A minibinder against a BglG family transcription antiterminator

The target, from a gammaproteobacterial BglG family antiterminator, had this sequence: MQMITSRQNRLLRFLLPRREYTTIVTIAGYLNVSEKTIQRDLRLLEQWLGQWRINVEKRAGAGVMLSAENIADLLHLDHLLVAECEEIDGVMNNARRVKIASQLLSETPNETSISKLSERYFISGASIVNDLRVIESWLAPLGLSLIRSPSGTHIEGSEGQVRQAMALLINGIINHNEPQGVVYSRLDPGSYKALVHYFGEEEVLFVQSLLLDMENELSWSLGEPYYVNIFTHILIMMYRNTHGNALSREEDQSR

The starting minibinder, 63 residues long, had this one: MESFDEEADEILNKFLERASSWDLTSEEDRKKFIRELANLLKYMYDNGLIPLVPKDDDDDDDE

A model of the two together, with the target as the first chain:
């Protein structure tokens, strides 16, 4: 559905257990980023938190606090975010695992096989089996099962669980590929997820970098929804010209 | 404000059609694309077709 960045995840995990207002200065110090970065994150998170029935309360001079009519909603989100952090690092430490996980989530409930994965990623079947074990460990806390049978391999679970896993994976991709500077998730999580699904991770990150450089050249920023619309048009242009896979195949030839 | 005005969408699509032959992995074409897209967006802003927001550079040391 919608996704948040690793920094935004850490921001929420910092605020969710607190029952008091926290200044932007304190939050920025904890996360080792600027106050402006925190303010932008909080603005984006307000929309996302609404789906969880959680509000961002703001008080001049005191800062911000997360609140909900039912405190169980705060505890539930905190639990999910903790579980996700513990398991996703195994997937994110390996670019091939990220690609395999993305493929499985996108194709569910359709089957693939160890043989097809081995051929596609040019690696031994044993390595694929190991990758699948790591992915399975990550999926289990999310309520998803990795089914391996003579008929093939697929992910089984509810559509909501699949979408949440996709959003978490995309969020991890952003943070893993941009260790410095702000890779703003200026796209709402739903738009980001959709664009990565249709066009691929490399293409989306390429356009994200391109637009950042363009906004720096312009000295102005696009507001929403114009940013996401221009983002999408550029991806479509690139896809029509080269087929997204054609650019990947050309890059692949440098192995 | 969920999408481009019809005129803005047409202008953007004509630019992208013209740029479709460029190799954006090439540094020369990438810089040309960035510059021409920025100029196009400024043009559309000046004519009231899209809004733009000044960049906030208080985070200019965004390390």
């Amino acid at each position: 559905m919608q996704m948040i960045t690793s920094r935004q995840n850490r921001l929420l995990r910092f605020l969710l257990p607190r029952r008091e207002y926290t200044t932007i200065v304190t939050i920025a110090g904890y996360l080792n980023v600027s106050e402006k970065t925190i303010q932008r994150d909080l603005r984006l998170l307000e929309q996302w938190l609404g789906q969880w029935r959680i509000n961002v309360e703001k008080r001049a001079g005191a800062g911000v606090m997360l609140s909900a009519e039912n405190i169980a909603d705060l505890l539930h989100l905190d639990h999910l975010l903790v579980a996700e952090c513990e398991e996703i690092d195994g997937v994110m430490n390996n670019a091939r695992r990220v690609k395999i996980a993305s493929q499985l989530l996108s194709e569910t409930p359709n089957e693939t096989s160890i043989s097809k994965l081995s051929e596609r990623y040019f690696i031994s079947g044993a390595s694929i089996v190991n990758d699948l074990r790591v992915i399975e460990s990550w999926l289990a806390p999310l309520g998803l099962s990795l089914i391996r049978s003579p008929s093939g391999t697929h992910i089984e679970g509810s559509e909501g669980q699949v979408r949440q896993a996709m959003a978490l994976l995309i969020n991890g991709i952003i943070n893993h590929n941009e260790p410095q500077g702000v890779v703003y998730s200026r796209l709402d999580p739903g738009s980001y997820k959709a664009l990565v699904h249709y066009f691929g991770e490399e293409e989306v990150l390429f356009v994200q970098s391109l637009l950042l450089d363009m906004e720096n050249e312009l000295s102005w920023s696009l507001g929403e929804p114009y940013y996401v619309n221009i983002f999408t048009h550029i991806l479509i242009m690139m896809y029509r010209n080269t087929h997204g896979n054609a650019l990947s195949r050309e890059e692949d030839q440098s192995r | 404000m969920e999408s481009f005005d019809e005129e803005a969408d047409e202008i953007l699509n004509k630019f992208l059609e013209r740029a479709s032959s460029w190799d954006l992995t090439s540094e020369e074409d990438r810089k040309k694309f960035i510059r021409e897209l920025a100029n196009l967006l400024k043009y559309m802003y000046d004519n009231g077709l899209i809004p733009l927001v000044p960049k906030d550079d208080d985070d200019d040391d965004d390390e």

The site was a largely helical surface of the target, running roughly from Phe206 to Asn241. The binder's first helix lay against target His233 and Met237, and its second covered a hydrophobic patch around target Leu210, Met214 and Leu218. The binder's trailing loop ran alongside the target loop bearing Trp220 and Ser221. Every structure and binding outcome described here was predicted by computation, and none was measured. Each step introduced mutations into the parent, meaning the best binder design up to that point.

The first step combined E2M, L16I and L24Y, and what they produced was much weaker predicted binding. Glu2 had made a backbone hydrogen bond with target Asn229, whereas Met2 found no lasting partner. In the first helix, Ile16 kept target Met237 but lost His233, and in the following loop Tyr24 kept target Phe206 while exchanging Met238 for Met237. The binder shifted, perhaps partly because β-branched isoleucine fitted the helix less well than leucine.

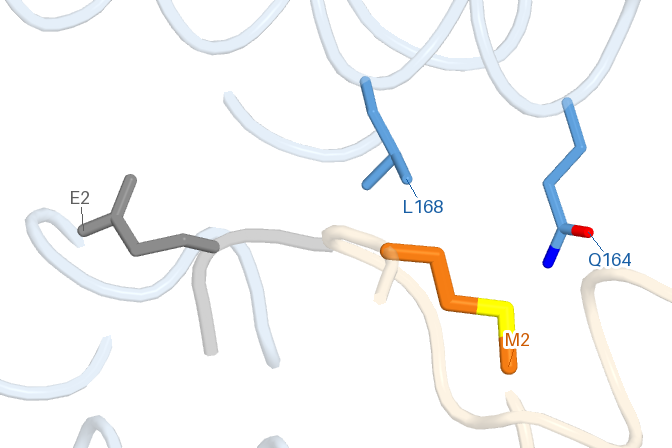
E2M near target Gln164 and Leu168, with the old binder laid onto the new pose, the old side chain gray, the new one orange and target residues blue. Here and below, any dashes link polar atoms that lie close in one sampled model; the text counts only contacts that most of the models share.

The N13Q, F33M and R35N variant was built from the same parent and was predicted to bind about as well. Gln13 preserved the hydrogen bond to target His233. In the second helix, Met33 kept target Leu210 and traded Ile234 for Met237, while Asn35, like the arginine, only grazed target Glu217. The binder moved, and its Phe4 and Leu16 lost target Ile230 and Met237 respectively. The parent was retained.

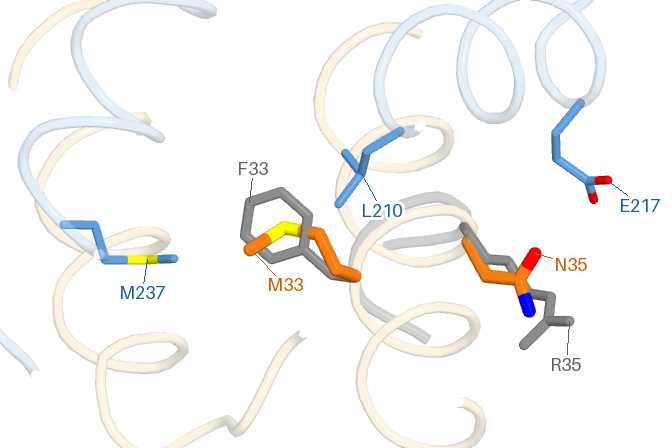
F33M and R35N with target Leu210, Glu217 and Met237.

For A19M, F33M and P54L, the computed verdict was a severely impaired binder. Met19 lost alanine's faint contact with target Met237, Met33 gave up target Ile234 and only brushed Leu210, and Leu54 stayed on target Trp220. The binder moved, and its Ile34 left target Glu217. Since F33M had been tolerated in the previous step, the other mutations or the combination probably mattered.

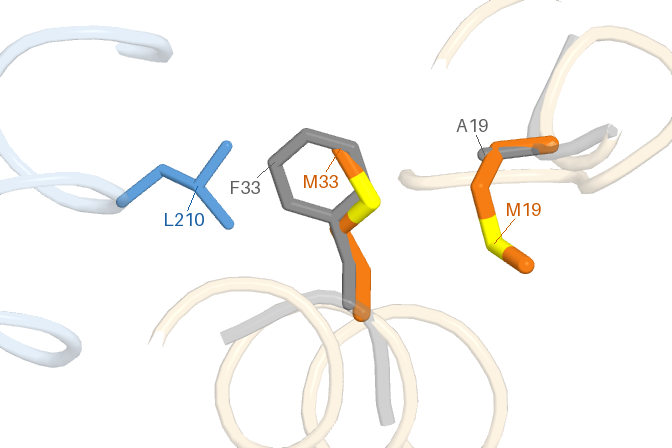
F33M and A19M, shown with target Leu210.

Upon E2K, D9E and V53Y, the complex was predicted to form more readily. Tyr53, in the trailing loop, kept valine's backbone-to-backbone hydrogen bond with target Ser221 and added packing against Gly223. Lys2 lost the bond to target Asn229, and Glu9 only skimmed target His233, to which Asp9 had hydrogen-bonded. The ring's extra reach was a plausible source of the gain, though it was not tested alone. All three mutations were carried forward.

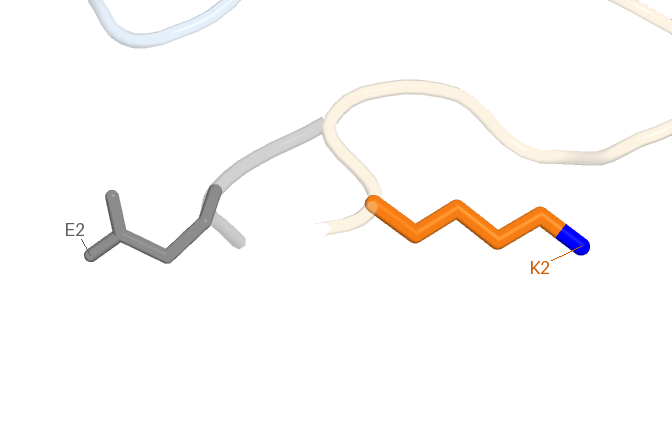
E2K, with no target residue close enough to be drawn.

The binder bearing A19G, K42Q and L52S badly underperformed the new parent in the prediction, and could not be placed reliably on the target. In the parent, Ala19 had grazed target Met237, Lys42 had rested on target Leu218, and Leu52 had nestled among target Leu218, Trp220 and Leu222. A small polar serine would be expected to fill that hydrophobic niche poorly, and glycine may also have loosened the first helix.

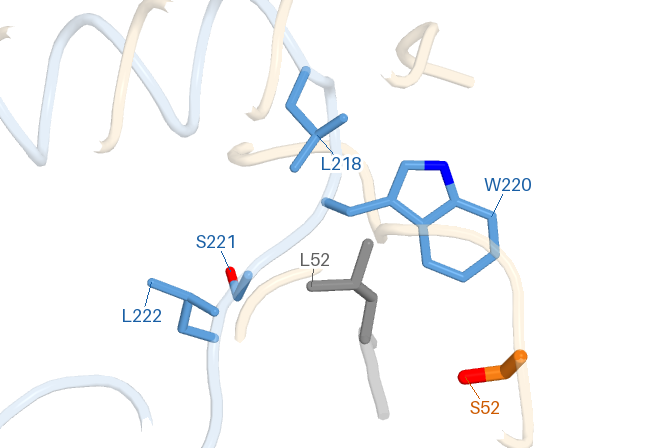
L52S laid onto the parent's pose, with target Leu218, Trp220, Ser221 and Leu222.

Modelled binding by the T25A, I50K and P51R variant trailed far behind the parent's, and no trustworthy arrangement emerged. Thr25 had been a marginal neighbor of target Phe206, while Ile50 and Pro51 had both lain against target Tyr226. Adjacent positive charges may have been a poor substitute for that nonpolar stretch of loop.

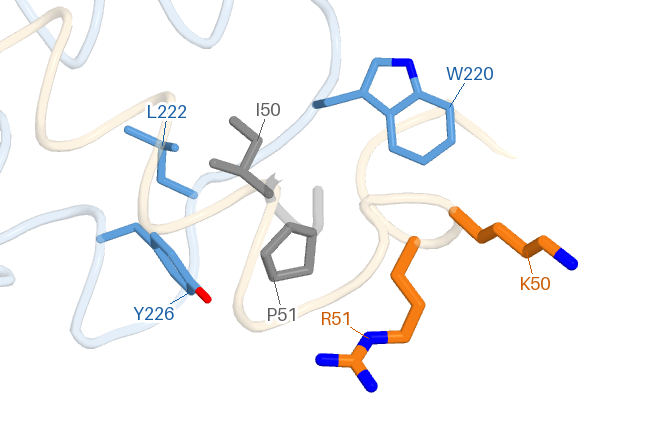
P51R and I50K laid onto the parent's pose, with target Trp220, Leu222 and Tyr226.

What F4L, N13M and I34V produced was essentially unaltered predicted binding. Phe4 had packed against target Tyr226, Asn229 and Ile230, but Leu4 scarcely reached Tyr226. Met13 replaced a hydrogen bond to target His233 with packing against Gly160, Gln164 and His233, and Val34 kept isoleucine's partners. Losses and gains may have cancelled in the shifted complex, and the mutations were not kept.

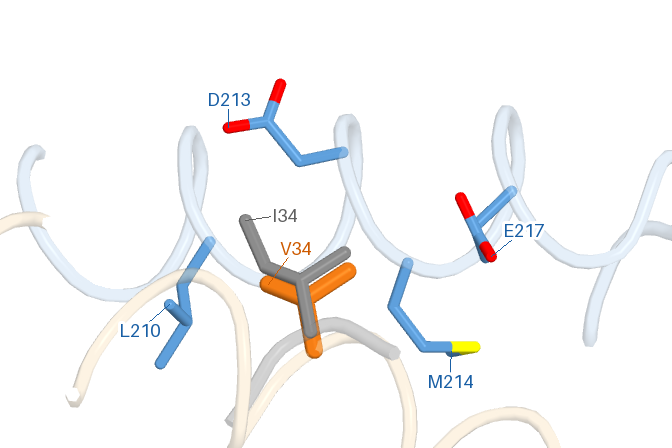
I34V with target Leu210, Asp213, Met214 and Glu217.

The M1Q, P51I and D58A variant came next, and it was computed to be neither stronger nor weaker than the parent, which stayed. Gln1 lost methionine's contact with target Asn175, Ile51 took over proline's place on target Tyr226, and tail position 58 remained free of the target. Proline itself therefore seemed dispensable at 51 when another nonpolar side chain stood in.

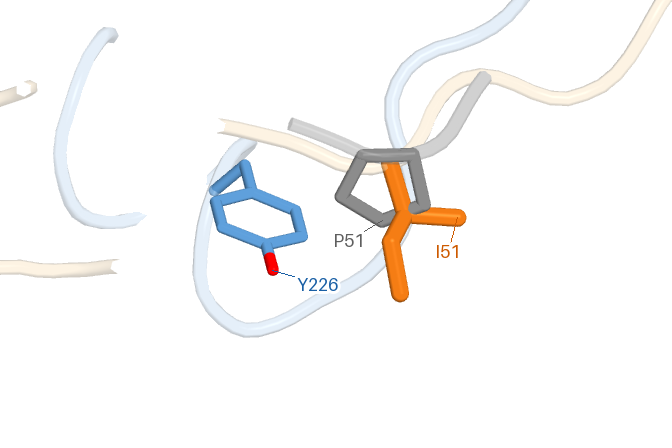
P51I beside target Tyr226.

For E17F, L41V and D59R, the predicted verdict was an improved binder. In the first helix, Glu17 had only skirted target Gly160 and Arg163, whereas Phe17 packed against Glu159. In the second, Val41 held target Met214 and Leu218, where leucine had held Met214, Leu222 and Ile230. Arg59 made no stable contact, and Ile34 lost target Glu217. Replacing an acid near target Glu159 with a ring may have helped, but the contributions could not be separated. This variant became the parent.

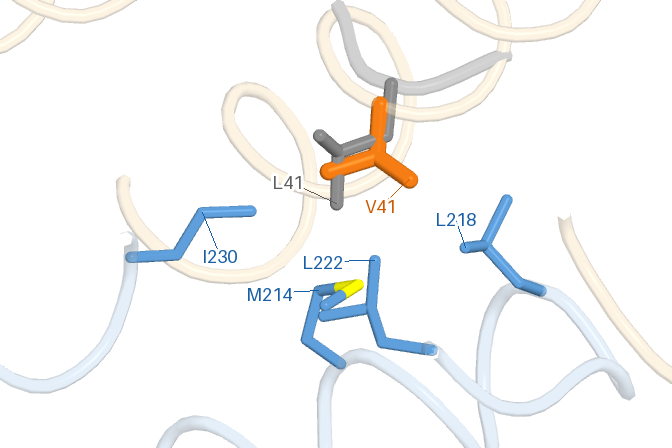
L41V with target Met214, Leu218, Leu222 and Ile230.

Upon L24E, R30A and Y53D, the modelled complex formed far less readily. Glu24 hardly touched target Phe206, on which leucine had packed. Ala30 lost arginine's salt bridge to target Asp213 and its packing against Leu210. Asp53 kept the backbone bond to target Ser221 but lost Gly223. The binder shifted, plausibly because side-chain support had been removed at several separate places at once.

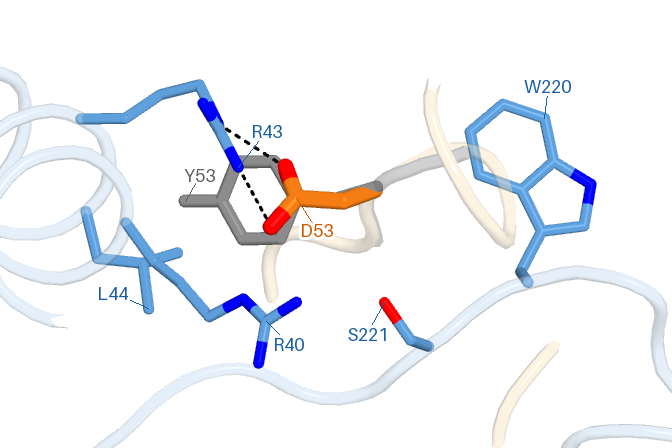
Y53D with target Arg40, Arg43, Leu44, Trp220 and Ser221.

The binder bearing S3Y, N13M and S20E was predicted to perform like the parent. Ser3 and Asn13 had made only glancing contacts, but Tyr3 reached target Arg10 and Leu168, and Met13 again met target Gly160, Gln164 and His233. Glu20 turned serine's hydrogen bond with target Arg163 into a salt bridge, kept the backbone bond to Asn241, and lay against Met237 and Ala246. The repositioned binder also paired its Glu7 with target Arg40. The contacts did not explain the lack of gain, and the parent stayed.

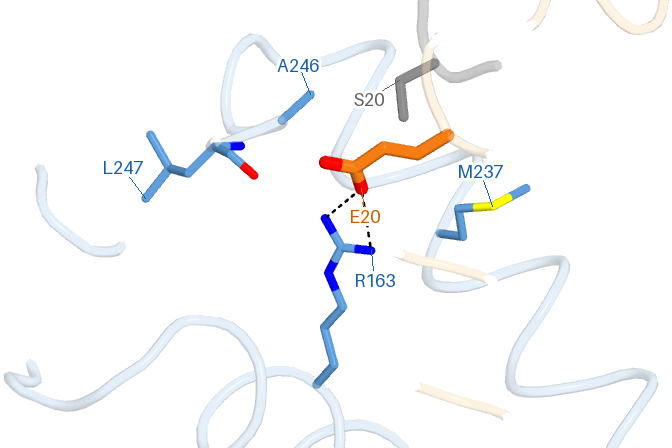
S20E with target Arg163, Met237, Ala246 and Leu247.

Predicted binding by the M1R, L16K and A19R variant fell far short of the parent's. Position 1 stayed off the target, and Lys16 lost all of leucine's packing against target His233, Ile234 and Met237. Arg19 reached much farther than alanine, forming salt bridges with target Glu202 and Glu203, but the binder moved and its Ser20, Leu24 and Arg30 lost target Asn241, Phe206 and Leu210 respectively. A charge at the hydrophobic position 16 probably cost more than the new bridges repaid.

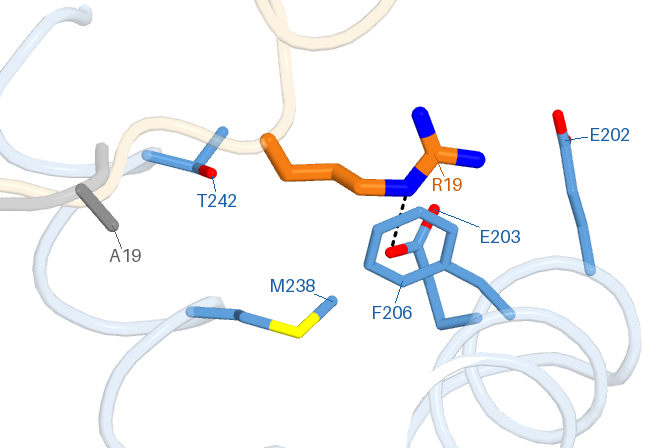
A19R with target Glu202, Glu203, Phe206, Met238 and Thr242.

Together, A19M, V41I and P51N produced weaker predicted binding. Met19, like alanine, only grazed target Met237. Ile41 added target Leu222 to valine's contacts, and Asn51 remained on target Tyr226. The binder shifted, and its Asn13 gained a hydrogen bond to target His233. These contacts offered no clear reason for the decline.

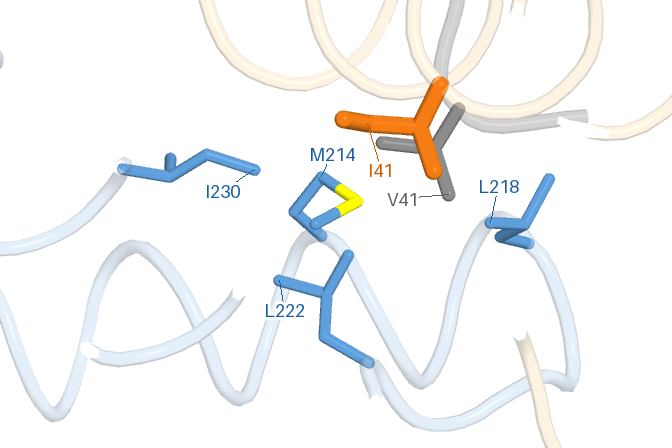
V41I with target Met214, Leu218, Leu222 and Ile230.

The F17K, L24Y and I34L variant was built from the same parent, and in the model it was by far the weaker binder. Lys17 left target Glu159 for Leu247, Tyr24 spread from target Phe206 onto Met237 and Met238, and Leu34 kept isoleucine's partners. Binder Ala38 and Val41 lost target Glu217 and Met214 respectively. Both variants containing L24Y had shifted and fared badly, which suggested, without isolating it, that tyrosine was too bulky there.

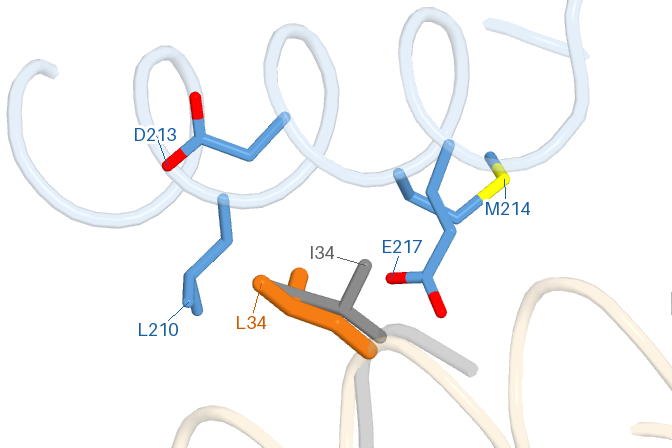
I34L with target Leu210, Asp213, Met214 and Glu217.

For I34V, I50V and L52A, the computed verdict was an impaired binder. Both valines kept the contacts of the isoleucines they replaced, but Ala52 retained only target Trp220, losing Leu218 and Leu222. Binder Val41 gained target Trp220, and Lys55 lost target Ser219. An underfilled niche at 52 was the likeliest cause, consistent with the earlier serine variant.

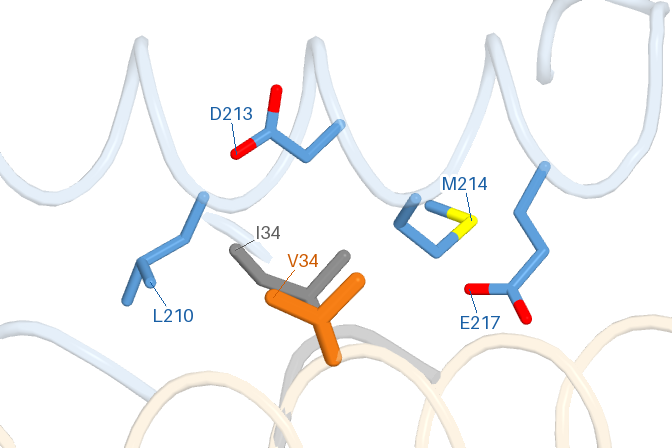
I34V with target Leu210, Asp213, Met214 and Glu217, the old binder laid onto the new pose.

Upon L16M, L37Y and Y45F, the complex was expected to form much less readily, and its geometry was too uncertain to read. In the parent, Leu16 had lain against target His233, Ile234 and Met237, Leu37 had rested on target Met214, and Tyr45 had only brushed target Trp220. A large tyrosine at 37 may have crowded the middle of the interface, although every variant that replaced Leu16 also did poorly.

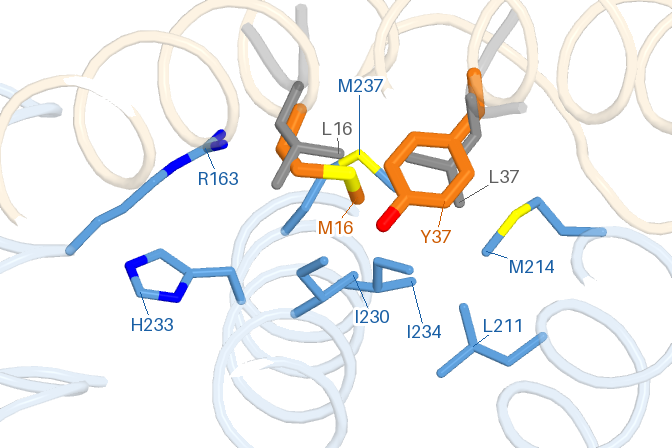
L16M and L37Y laid onto the parent's pose, with target residues including Met214, His233, Ile234 and Met237.

The binder bearing E9Y, N13E and F33L was predicted to underperform the parent by a wide margin. Glu9 had hydrogen-bonded to target His233 in this parent, whereas Tyr9 had no settled partner. Glu13 left the edge of target His233 for a salt bridge with Arg255. Leu33 kept target Leu210 but lost Ile234 and Met237, and as the binder moved, its Arg30 came off Leu210. A loosened grip on the target helix carrying His233 was a reasonable explanation.

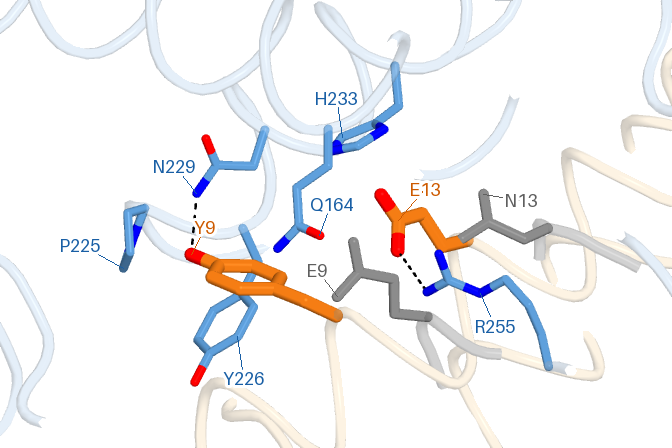
E9Y and N13E with target residues including Tyr226, Asn229, His233 and Arg255.

The best design overall carried E2K, D9E, E17F, L41V, V53Y and D59R. It was predicted to bind better than the starting design, with a confidently modelled interface, and its sequence was: MKSFDEEAEEILNKFLFRASSWDLTSEEDRKKFIRELANLVKYMYDNGLIPLYPKDDDRDDDE

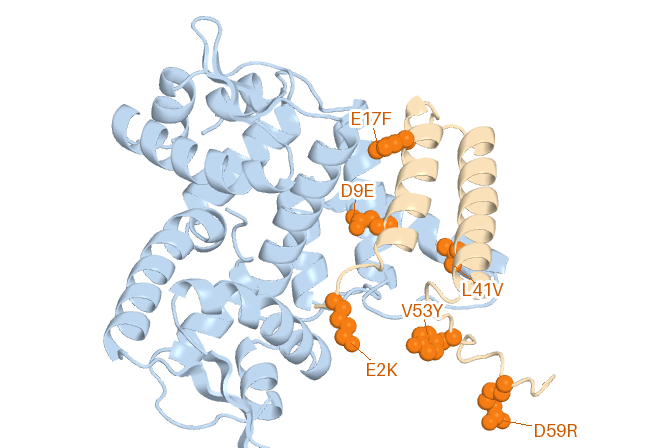
The whole final complex, with the target pale blue, the binder pale orange and the side chains that differ from the start as orange spheres.

The predictions favored a closely fitted hydrophobic core. Binder Leu12, Leu16 and Phe33 covered the target helix from Ile230 to Met237, while Ile34, Leu37, Ala38 and Val41 gathered around target Met214. On the flanks, they favored leucine at 24 against target Phe206, nonpolar residues at 50 and 51 against target Tyr226, and a full-sized leucine at 52 among target Leu218, Trp220 and Leu222. Each improvement included a new aromatic residue, at 53 or 17, though neither was tested alone.

Around that core, the favored design kept Arg30 paired with target Asp213, hydrogen bonds from Glu9 to target His233 and from Ser20 to target Arg163 and Asn241, and the backbone bond between Tyr53 and target Ser221. The predictions went against combinations that put charges on the binder's hydrophobic contacts, shrank Leu52, removed Arg30, or placed tyrosine at 24 or 37. New salt bridges at the edges of the site brought no predicted gain in the variants that formed them.